Tuning a nanobody against a Microbacterium NTF2 family protein

Our starting design is a nanobody modelled against a nuclear transport factor 2 (NTF2) family protein from Microbacterium, with all three of its binding loops, the CDRs, resting mainly on loops of the target.

Target: MDELTWQDLQEIQELKAQYFYWMDNKKWEALRRVFTDDARFEGFPFEMTGPDDWVDGLRSFFTGVVSQHRGTNPRFRQVADRKVRGIWSMTDHLTWEPDAKVYRGIEIPGMYGLYGYGYYEEEYVRTEAGWRIEFMRLTRVRIDPLVDLKVPTPAYDTPAPTLDWV

Starting binder: QVQLQESGGGLVQPGGSLRLSCAASGRISSYDVMSWFRQAPGKEREFVAVAVWDINYTFYADSVQGRFTVSRDDAKNTVYLQMNSLKPEDTAVYYCAIERLVSPSEVYDYWGQGTQVTVSS

Folding the sequences together gives this model.
Amino acid sequence: MDELTWQDLQEIQELKAQYFYWMDNKKWEALRRVFTDDARFEGFPFEMTGPDDWVDGLRSFFTGVVSQHRGTNPRFRQVADRKVRGIWSMTDHLTWEPDAKVYRGIEIPGMYGLYGYGYYEEEYVRTEAGWRIEFMRLTRVRIDPLVDLKVPTPAYDTPAPTLDWV
Amino acid sequence: QVQLQESGGGLVQPGGSLRLSCAASGRISSYDVMSWFRQAPGKEREFVAVAVWDINYTFYADSVQGRFTVSRDDAKNTVYLQMNSLKPEDTAVYYCAIERLVSPSEVYDYWGQGTQVTVSS
């Protein structure tokens, strides 16, 4: 079994950073390429058959949602040749317009967003095209609903990110 | 499939209290969105309360805020609407409903048959 290198860990961390960036910027085709074709998912409130269903679900959930997801403090363990397990501390901040059907596709009166806290537990595999996610489990430790009508908006136009900066 | 059965309605004097029950066939998931609605004769159905158990969130219509409380008993697979300080304007058929995410893009609604609440002297 070839040992995991520092380069491998850097590439896995780049892969996860891309996952967050594509999701927050609604680049669903790019997000799909983060996963293997046989990727498996746990910790979601619905049944799915693979990554296409999962990405389609996110597209639906995030219509009308402004999101910022963060993963921090990753820990990694090699579990087989070309296979790594990782765990990330996760936070997210979501906001939406009143009366939007955005919380799991359901309108929740009085709720305008959330702060979420939890973990990603993942498996990565090295493919010919590089590292990919083949398993992702999201565990939600805490969700703080935003129930205040004072959801902030910028006082001026905020520059959009340059999606091809890197 | 979930079937919902309301109970606990009846005739009560103004200022009185009632507790409505909504019993479900099968388990109510903490991911389900649970709501109470009511419909008075000749009026449209109106929102009363919502609960989202996995985030410990509840919300009430202005007309019932501070008088009504939603709760649940997991052991009995039952949800409750405690109605206090009842007014004649609360007279209606009360319905419980569950919205459940069944696939990435599908939400199913399940409704009970309703229970009559009448507030009069």
């Amino acid at each position: 079994m070839d040992e995991l290198t520092w380069q491998d860990l850097q590439e896995i961390q780049e892969l996860k950073a891309q996952y967050f960036y594509w999701m927050d910027n609604k680049k669903w085709e790019a997000l799909r390429r983060v996963f293997t074709d046989d990727a498996r998912f746990e910790g979601f409130p619905f049944e799915m058959t693979g990554p296409d269903d999962w990405v389609d679900g996110l597209r639906s959930f995030f219509t009308g949602v402004v999101s910022q997801h963060r993963g921090t403090n990753p820990r990694f363990r090699q579990v087989a040749d070309r296979k790594v397990r990782g765990i990330w501390s996760m936070t997210d901040h979501l906001t939406w317009e009143p009366d939007a059907k955005v919380y799991r596709g359901i309108e929740i009166p009085g709720m305008y967003g959330l702060y979420g806290y939890g973990y990603y537990e993942e498996e990565y595999v090295r493919t010919e095209a590089g590292w990919r996610i083949e398993f992702m489990r999201l565990t939600r430790v805490r969700i703080d609903p935003l129930v205040d009508l004072k959801v902030p908006t910028p006082a001026y136009d905020t520059p959009a990110p340059t999606l091809d900066w890197v | 499939q979930v079937q919902l059965q309301e109970s606990g309605g009846g005739l009560v004097q103004p200022g009185g209290s009632l507790r409505l029950s909504c019993a479900a066939s099968g388990r109510i998931s903490s991911y389900d969105v649970m709501s109470w609605f009511r419909q008075a004769p000749g009026k449209e159905r109106e929102f009363v309360a919502v609960a989202v158990w996995d985030i410990n969130y509840t919300f009430y219509a202005d007309s019932v805020q501070g008088r009504f409380t939603v709760s649940r008993d997991d052991a009995k697979n039952t949800v409750y609407l405690q109605m206090n300080s009842l007014k004649p304007e609360d007279t209606a058929v009360y319905y419980c409903a569950i919205e459940r995410l069944v696939s990435p893009s599908e939400v199913y609604d399940y409704w009970g048959q309703g229970t009559q609440v009448t507030v009069s002297s």

Every structure here, and every gain or loss, is a computed estimate rather than a measurement. Numbering runs sequentially along each chain, without an antibody scheme.

CDR1 lies against the target's Pro45, Arg104 and Ile106. CDR2 covers a largely hydrophobic patch including Tyr103, Ile108, Ile143 and Pro145, while CDR3 reaches the target's Phe46. All mutations are in the binder, and each candidate faces the incumbent, the best design so far.

Tyr31 and Leu101 both touch the target's Pro45 and Arg104, and the leucine also meets Phe46 and Phe61. Does Tyr31→Met/Leu101→Gln reduce the predicted hold? No, it becomes firmer, and both mutations stay. Met31 makes a backbone hydrogen bond to the target's Arg104, which may contribute, while Gln101 lies against Phe46 and Arg104.

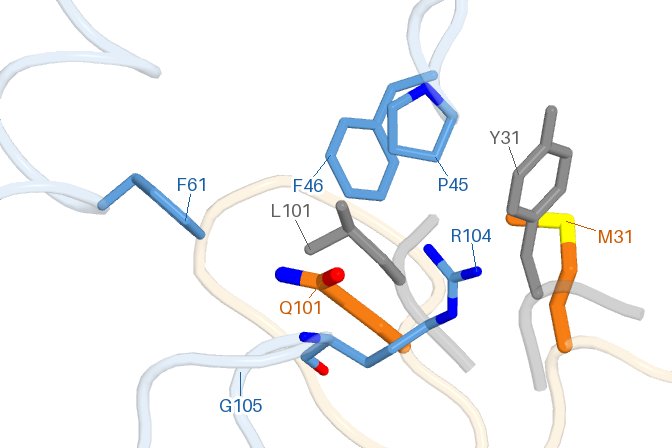
Leu101→Gln and Tyr31→Met, with old side chains gray, new ones orange, and target residues including Pro45, Phe46 and Arg104 blue. Dashes in these pictures mark polar contacts in a single prediction; the discussion ignores those that don't recur across predictions.

Neither Met34 nor Ser105 steadily touches the target. Would Met34→Ser/Ser105→Lys hurt the modelled grip? No, it improves, and we keep both. Ser34 makes no lasting contact, but Lys105 reaches a target helix, forming a salt bridge with Asp56 and touching Ser60. That charge pairing is a plausible cause, though untested alone.

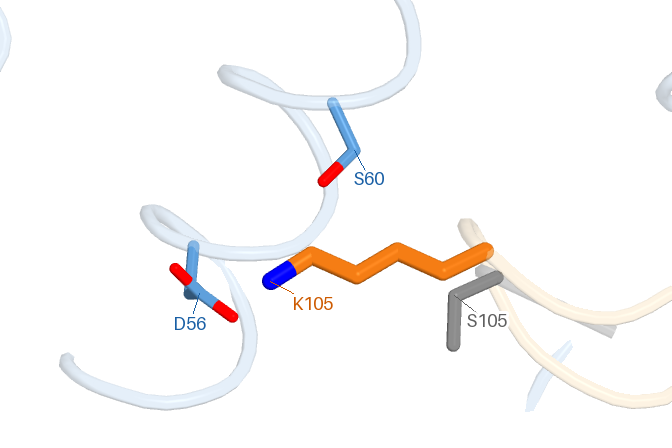
Ser105→Lys beside the target's Asp56 and Ser60.

Tyr57 lies against the target's Ile108, Met111, Pro145 and Val147 and hydrogen-bonds to the backbone from Pro109 to Met111. Binder Val107 touches the target's Gly105 and Ile106. Is Tyr57→Trp/Val107→Ile predicted to improve on the incumbent? No, it is a large step backward. The binder cannot be placed reliably, so we can only suspect that tryptophan fits the tyrosine's site poorly.

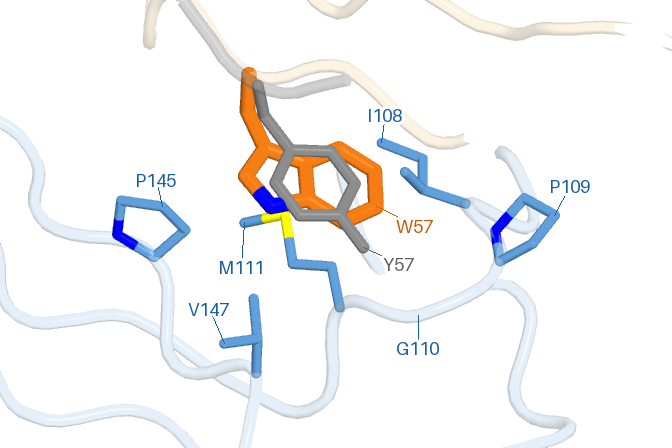
Tyr57→Trp with the target's Ile108 to Met111, Pro145 and Val147.

Val33, Glu99 and Val107 gather around the target's Ile106, while binder Pro104 meets Phe46 and Gly57. Does Val33→Pro/Glu99→Asn/Pro104→Ala/Val107→Ile loosen the computed hold? No, it tightens, and all four carry forward. Pro33 keeps the valine's contacts, Asn99 only grazes the target, Ala104 meets its Phe46 and Asp56, and Ile107 its Arg104. Some contacts elsewhere go, but binder Val50 and Val52 now reach Ile106, suggesting a better seat around that side chain.

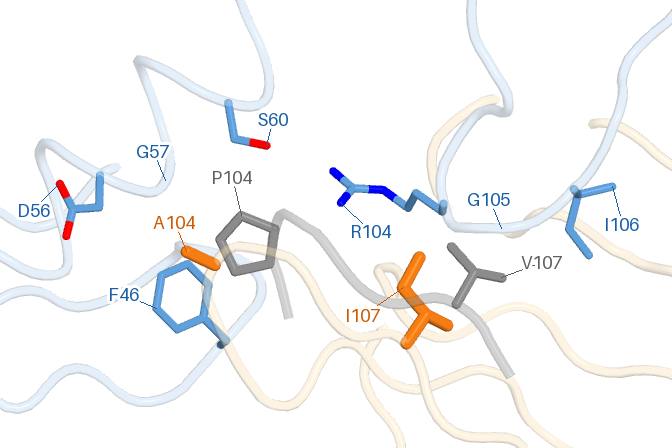
Pro104→Ala and Val107→Ile near the target's Phe46, Asp56, Arg104 and Ile106.

Asp54 hydrogen-bonds to the target's Tyr103 and pairs with the charge of Arg104. Binder Ile55 nestles among the target's Tyr103, Met111, Ile143 and Pro145, while binder Asn99 and Ser103 hardly make contact. Would Asp54→Tyr/Ile55→Phe/Asn99→Thr/Ser103→Asp hurt the predicted grip? Yes, severely. The binder shifts, and Tyr54 makes neither of the aspartate's polar bonds, although Phe55 still reaches the target's Tyr103 and Ile143. Two added rings may be too bulky here.

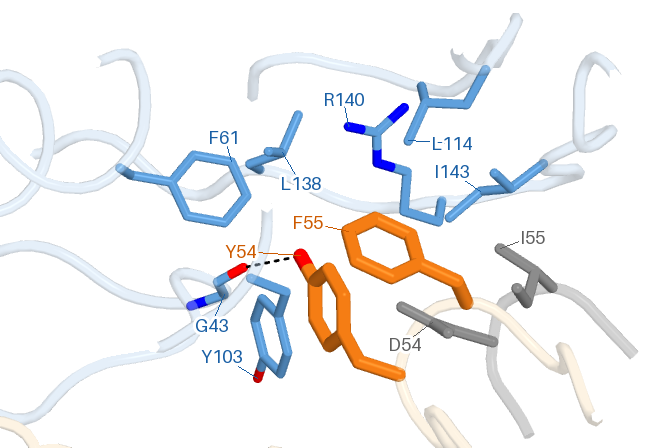
Ile55→Phe and Asp54→Tyr among the target's Tyr103, Leu114, Arg140 and Ile143.

Met31 now rests on the target's Gly43, Phe44, Pro45 and Arg104, while binder Thr58 and Tyr108 have no steady partner. Is Met31→Phe/Thr58→Ser/Tyr108→Lys a predicted improvement? Yes, and it becomes the incumbent. Phe31 touches the same residues, perhaps fitting them better with its flat ring. Binder Tyr57 also regains the target's Pro145 and Val147, and Phe59 gains its Ile106, so Ser58, between those aromatics, may help indirectly.

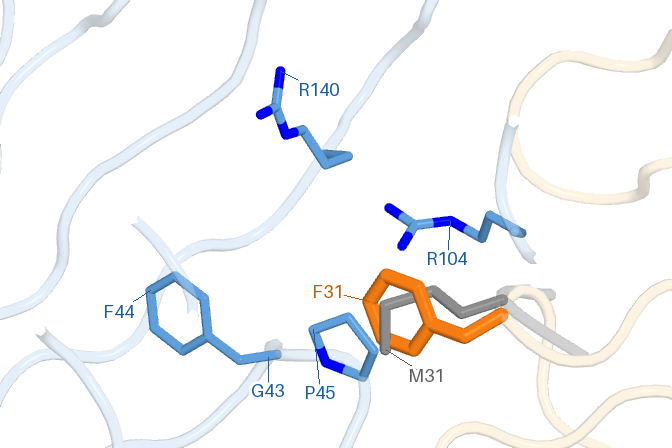
Met31→Phe with the target's Gly43, Phe44, Pro45 and Arg104.

Phe31 sits as just described. Tyr57 and Phe59 share the target's Ile108, and binder Ala104 touches Phe46 and Asp56. Does Phe31→Trp/Tyr57→Asn/Phe59→Ser/Ala104→Ser reduce the modelled hold? Yes, so the incumbent stays. Trp31 extends to the target's Arg140 and Ile143, and Ser104 hydrogen-bonds to its Asp53, but Asn57 and Ser59 lose nearly all contact. Small polar groups probably cannot replace rings on this hydrophobic patch.

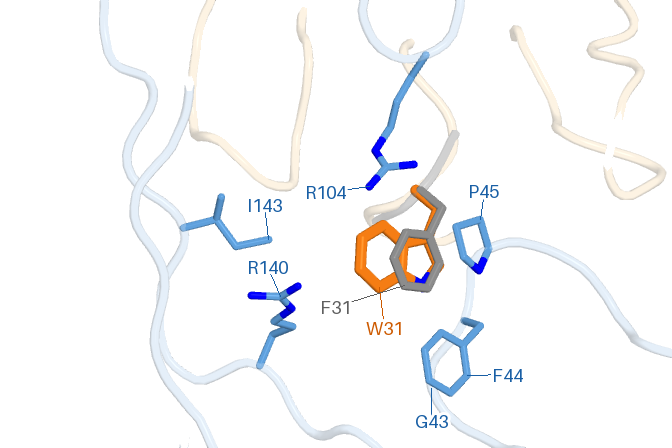
Phe31→Trp with the target's Pro45, Arg104, Arg140 and Ile143.

Ile55 occupies its niche by the target's Tyr103 and Met111, and binder Ser103 brushes Phe46. Would Ile55→Ser/Ser103→Gly hurt the grip? Yes, predicted binding weakens greatly. Ser55 touches the target's Arg142 and Ile143, leaving Tyr103, Met111 and Pro145, while Gly103 still only brushes Phe46. Lost hydrophobic packing seems the likeliest cause, though glycine could also loosen CDR3.

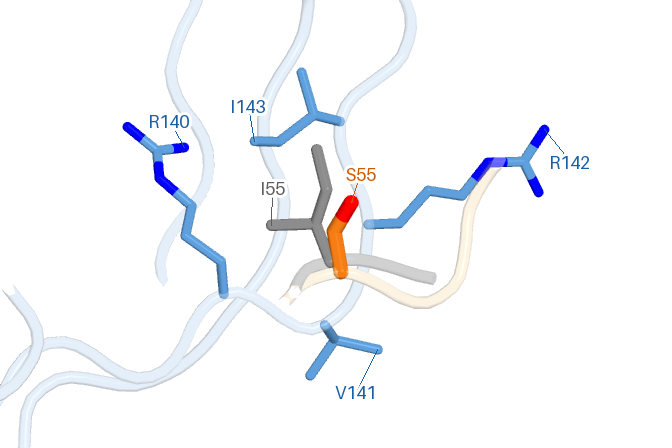
Ile55→Ser by the target's Arg140 to Ile143, with the old binder laid onto the new pose.

Phe31 covers the target's Gly43 to Pro45, while Ile55, Tyr57 and Phe59 span its hydrophobic patch. Is Phe31→Ile/Ile55→Pro/Tyr57→Phe/Phe59→Trp expected to beat the incumbent? No, it falls far behind. The binder shifts: Ile31 retains only the target's Pro45, Pro55 moves toward its Arg140 and Val141, and Trp59 takes over the former partners of Tyr57. Hydrophobicity apparently needs a matching shape.

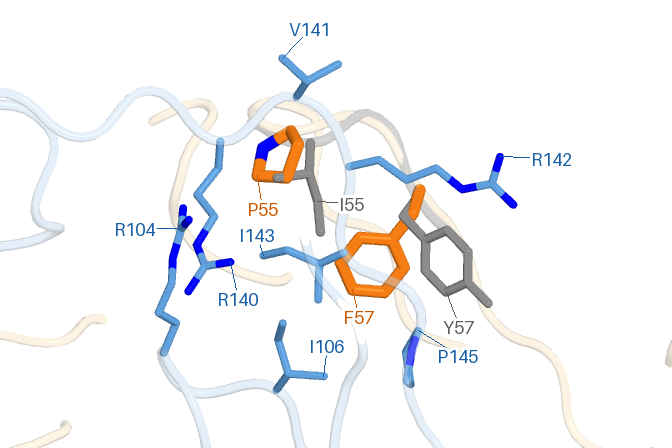
Ile55→Pro and Tyr57→Phe near the target's Ile106, Ile143 and Pro145, with the old binder laid onto the new pose.

Phe31 and Ile107 both touch the target's Arg104, Phe59 covers its Ile106, Ile108 and Pro109, and Ala104 meets its Phe46. Does Phe31→Val/Phe59→Leu/Ala104→Thr/Ile107→Ser lessen the predicted hold? Yes, it does. Thr104 gains a hydrogen bond to the target's Asp53, but Val31 covers less, Leu59 keeps only Pro109, and Ser107 disengages. The new bond seemingly cannot repay the lost packing.

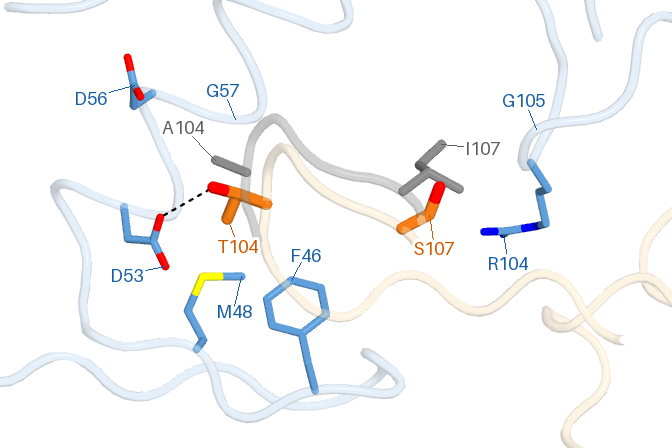
Ala104→Thr and Ile107→Ser with the target's Phe46, Met48, Asp53 and Arg104.

Recall that Phe31 lies against the target's Arg104 and Ser103 skims its Phe46. Would Phe31→Arg/Ser103→His hurt the computed grip? Yes, it weakens. Arg31 hydrogen-bonds to the target's Gly43 backbone and His103 to its Asp53, but the new arginine puts positive charge close to Arg104. Repulsion may outweigh those bonds.

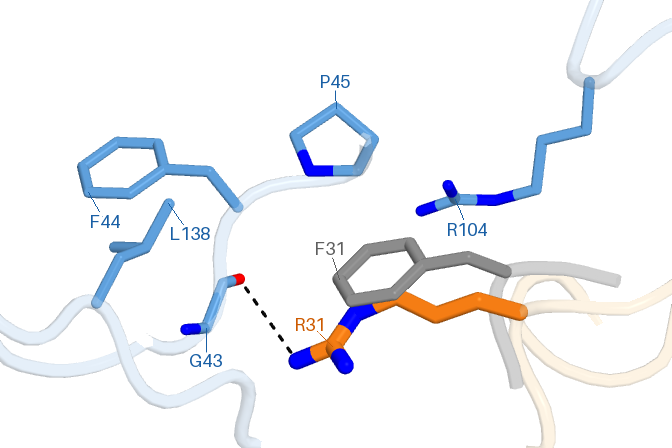
Phe31→Arg beside the target's Gly43, Pro45 and Arg104.

Val52 touches the target's Tyr103 and Ile106, and Gln101 its Pro45 and Phe46, while binder Lys105 no longer has a steady partner. Is Val52→Phe/Gln101→Leu/Lys105→Thr a predicted advance? No, a step backward. Leu101 keeps the same neighbours and Thr105 grazes the target's Ser60. Phe52 adds the target's Arg104 and Ile108, but binder Phe31, Val50 and Ile55 give up contacts, suggesting that the ring disturbs the surrounding fit.

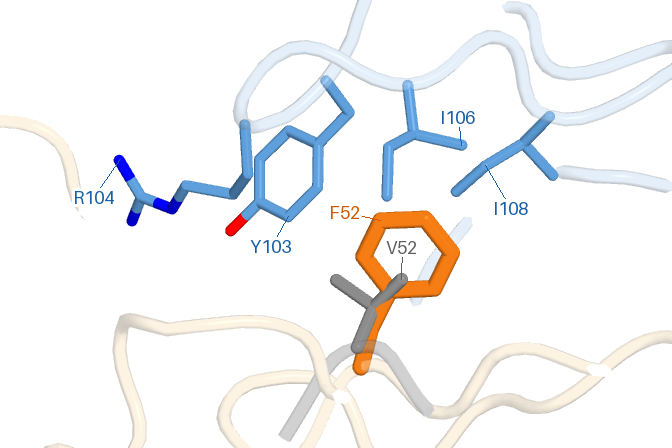
Val52→Phe among the target's Tyr103, Arg104, Ile106 and Ile108.

Pro33 rests on the target's Arg104 and Ile106, and Ser103 is at the edge of its Phe46. Does Pro33→Gln/Ser103→Glu reduce the modelled hold? Yes, sharply. The contacts are unchanged and do not explain it. Proline's rigidity may matter, or glutamate may be unwelcome near the target's acidic helix.

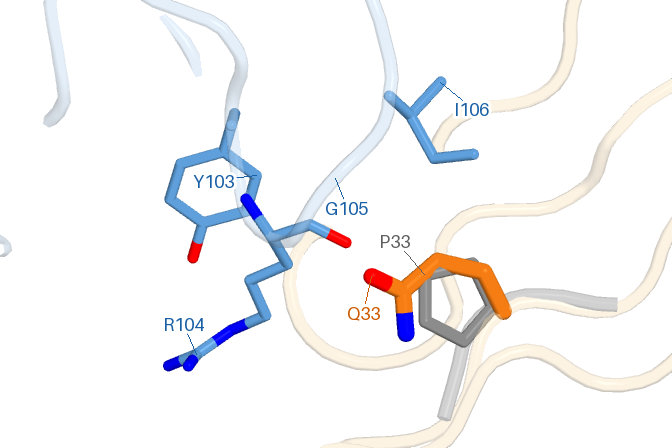
Pro33→Gln against the target's Tyr103 to Ile106.

Asp54 bonds to the target's Tyr103 and Arg104, while Tyr57 and Phe59 pack around its Ile108. Would Asp54→Glu/Tyr57→Ala/Phe59→Tyr hurt the grip? Yes, weaker binding is predicted. Glu54 preserves the hydrogen bond and salt bridge, but Ala57 loses touch and Tyr59 retains only Ile108. That points toward lost aromatic packing.

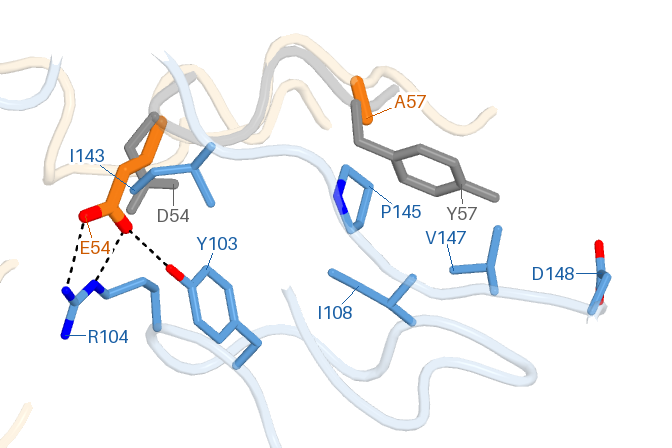
Asp54→Glu and Tyr57→Ala with the target's Tyr103, Arg104, Ile108 and Pro145.

Phe31 spans the target's Gly43 to Pro45, Ser35 grazes its Ile106, and Tyr57 meets its Ile108, Pro145 and Val147. Is Phe31→Ile/Ser35→His/Tyr57→Trp predicted to surpass the incumbent? No, it is much worse. His35 reaches the target's Ile106, but binder Val50, Val52 and Phe59 lose it, perhaps through crowding. Ile31 covers less, and Trp57 keeps only Val147.

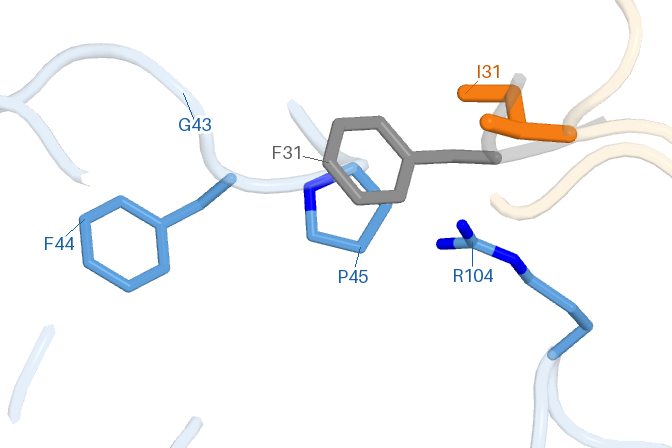
Phe31→Ile with the target's Gly43, Phe44, Pro45 and Arg104.

Phe31 and Asp54 engage the target's Arg104, and Val50 and Val52 its Ile106. Does Phe31→Lys/Val50→Lys/Val52→Thr/Asp54→Gly reduce the computed hold? Yes, drastically. No dependable arrangement emerges, so the reason is conjecture: the salt bridge goes, and lysines arrive where they would face an arginine and a hydrophobic side chain.

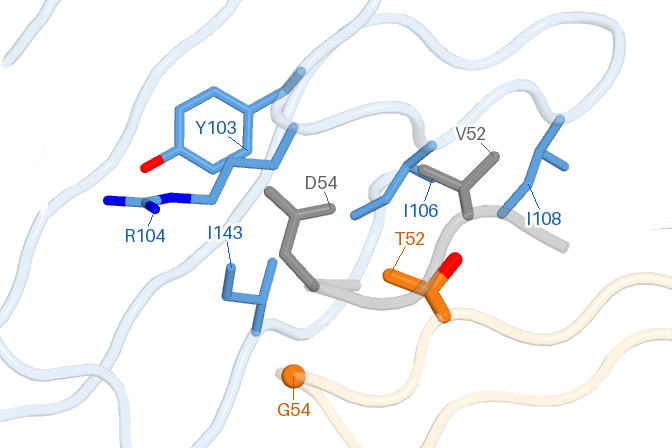
Asp54→Gly and Val52→Thr with the target's Tyr103, Arg104 and Ile106.

Asp54 and Ile107 contact the target's Arg104, Phe59 covers its Ile106, Ile108 and Pro109, and Val102 brushes its Phe46. Would Asp54→Ser/Phe59→Leu/Val102→Met/Ile107→Val hurt the predicted grip? Yes, greatly, and again the binder's placement is uncertain. Losing the acid at 54 is a reasonable suspect, since every candidate without it fares far worse, though none changes it alone.

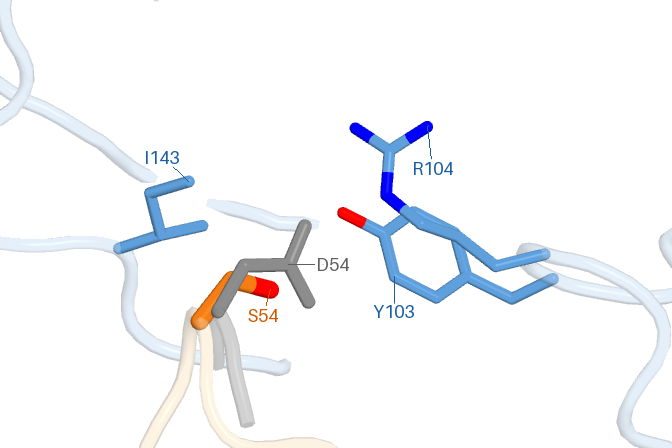
Asp54→Ser by the target's Tyr103, Arg104 and Ile143, with the variant laid onto the earlier design's pose.

The best design is therefore the sixth candidate, predicted to be far better than the start, with a confidently modelled interface. Overall it carries Tyr31→Phe/Val33→Pro/Met34→Ser/Thr58→Ser/Glu99→Asn/Leu101→Gln/Pro104→Ala/Ser105→Lys/Val107→Ile/Tyr108→Lys.

Final binder: QVQLQESGGGLVQPGGSLRLSCAASGRISSFDPSSWFRQAPGKEREFVAVAVWDINYSFYADSVQGRFTVSRDDAKNTVYLQMNSLKPEDTAVYYCAINRQVSAKEIKDYWGQGTQVTVSS

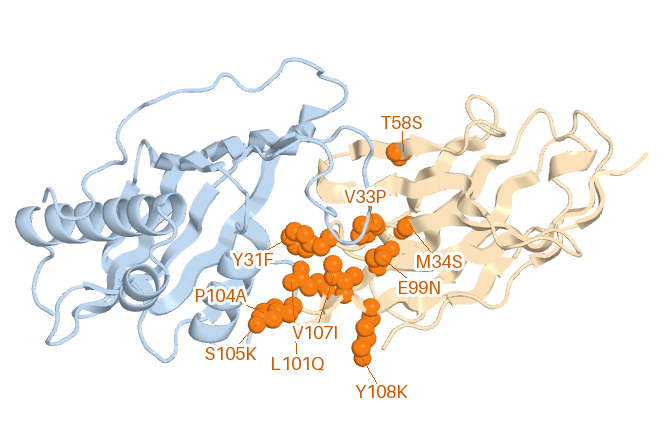
The whole final complex, with the target pale blue, the binder pale orange, and side chains that differ from the start as orange spheres.

So what does this target want? Remembering that the mutations come in groups, we can say the predictions favor an acid at binder position 54, bonded to the target's Tyr103 and Arg104, within a closely fitted hydrophobic CDR2. That means small valines at 50 and 52 against the target's Ile106, isoleucine at 55 by its Met111 and Ile143, and tyrosine at 57 and phenylalanine at 59 around its Ile108.

In CDR1 they favor Phe31 over the target's Gly43 to Pro45, and Pro33 on its Arg104 and Ile106. In CDR3 they favor Gln101 and a small Ala104 against the target's Phe46, with Ile107 on its Arg104. They discourage positive charge beside that arginine, extra bulk around Ile106, tryptophan at 57 or 59, and trading hydrophobic packing for hydrogen bonds at the rim.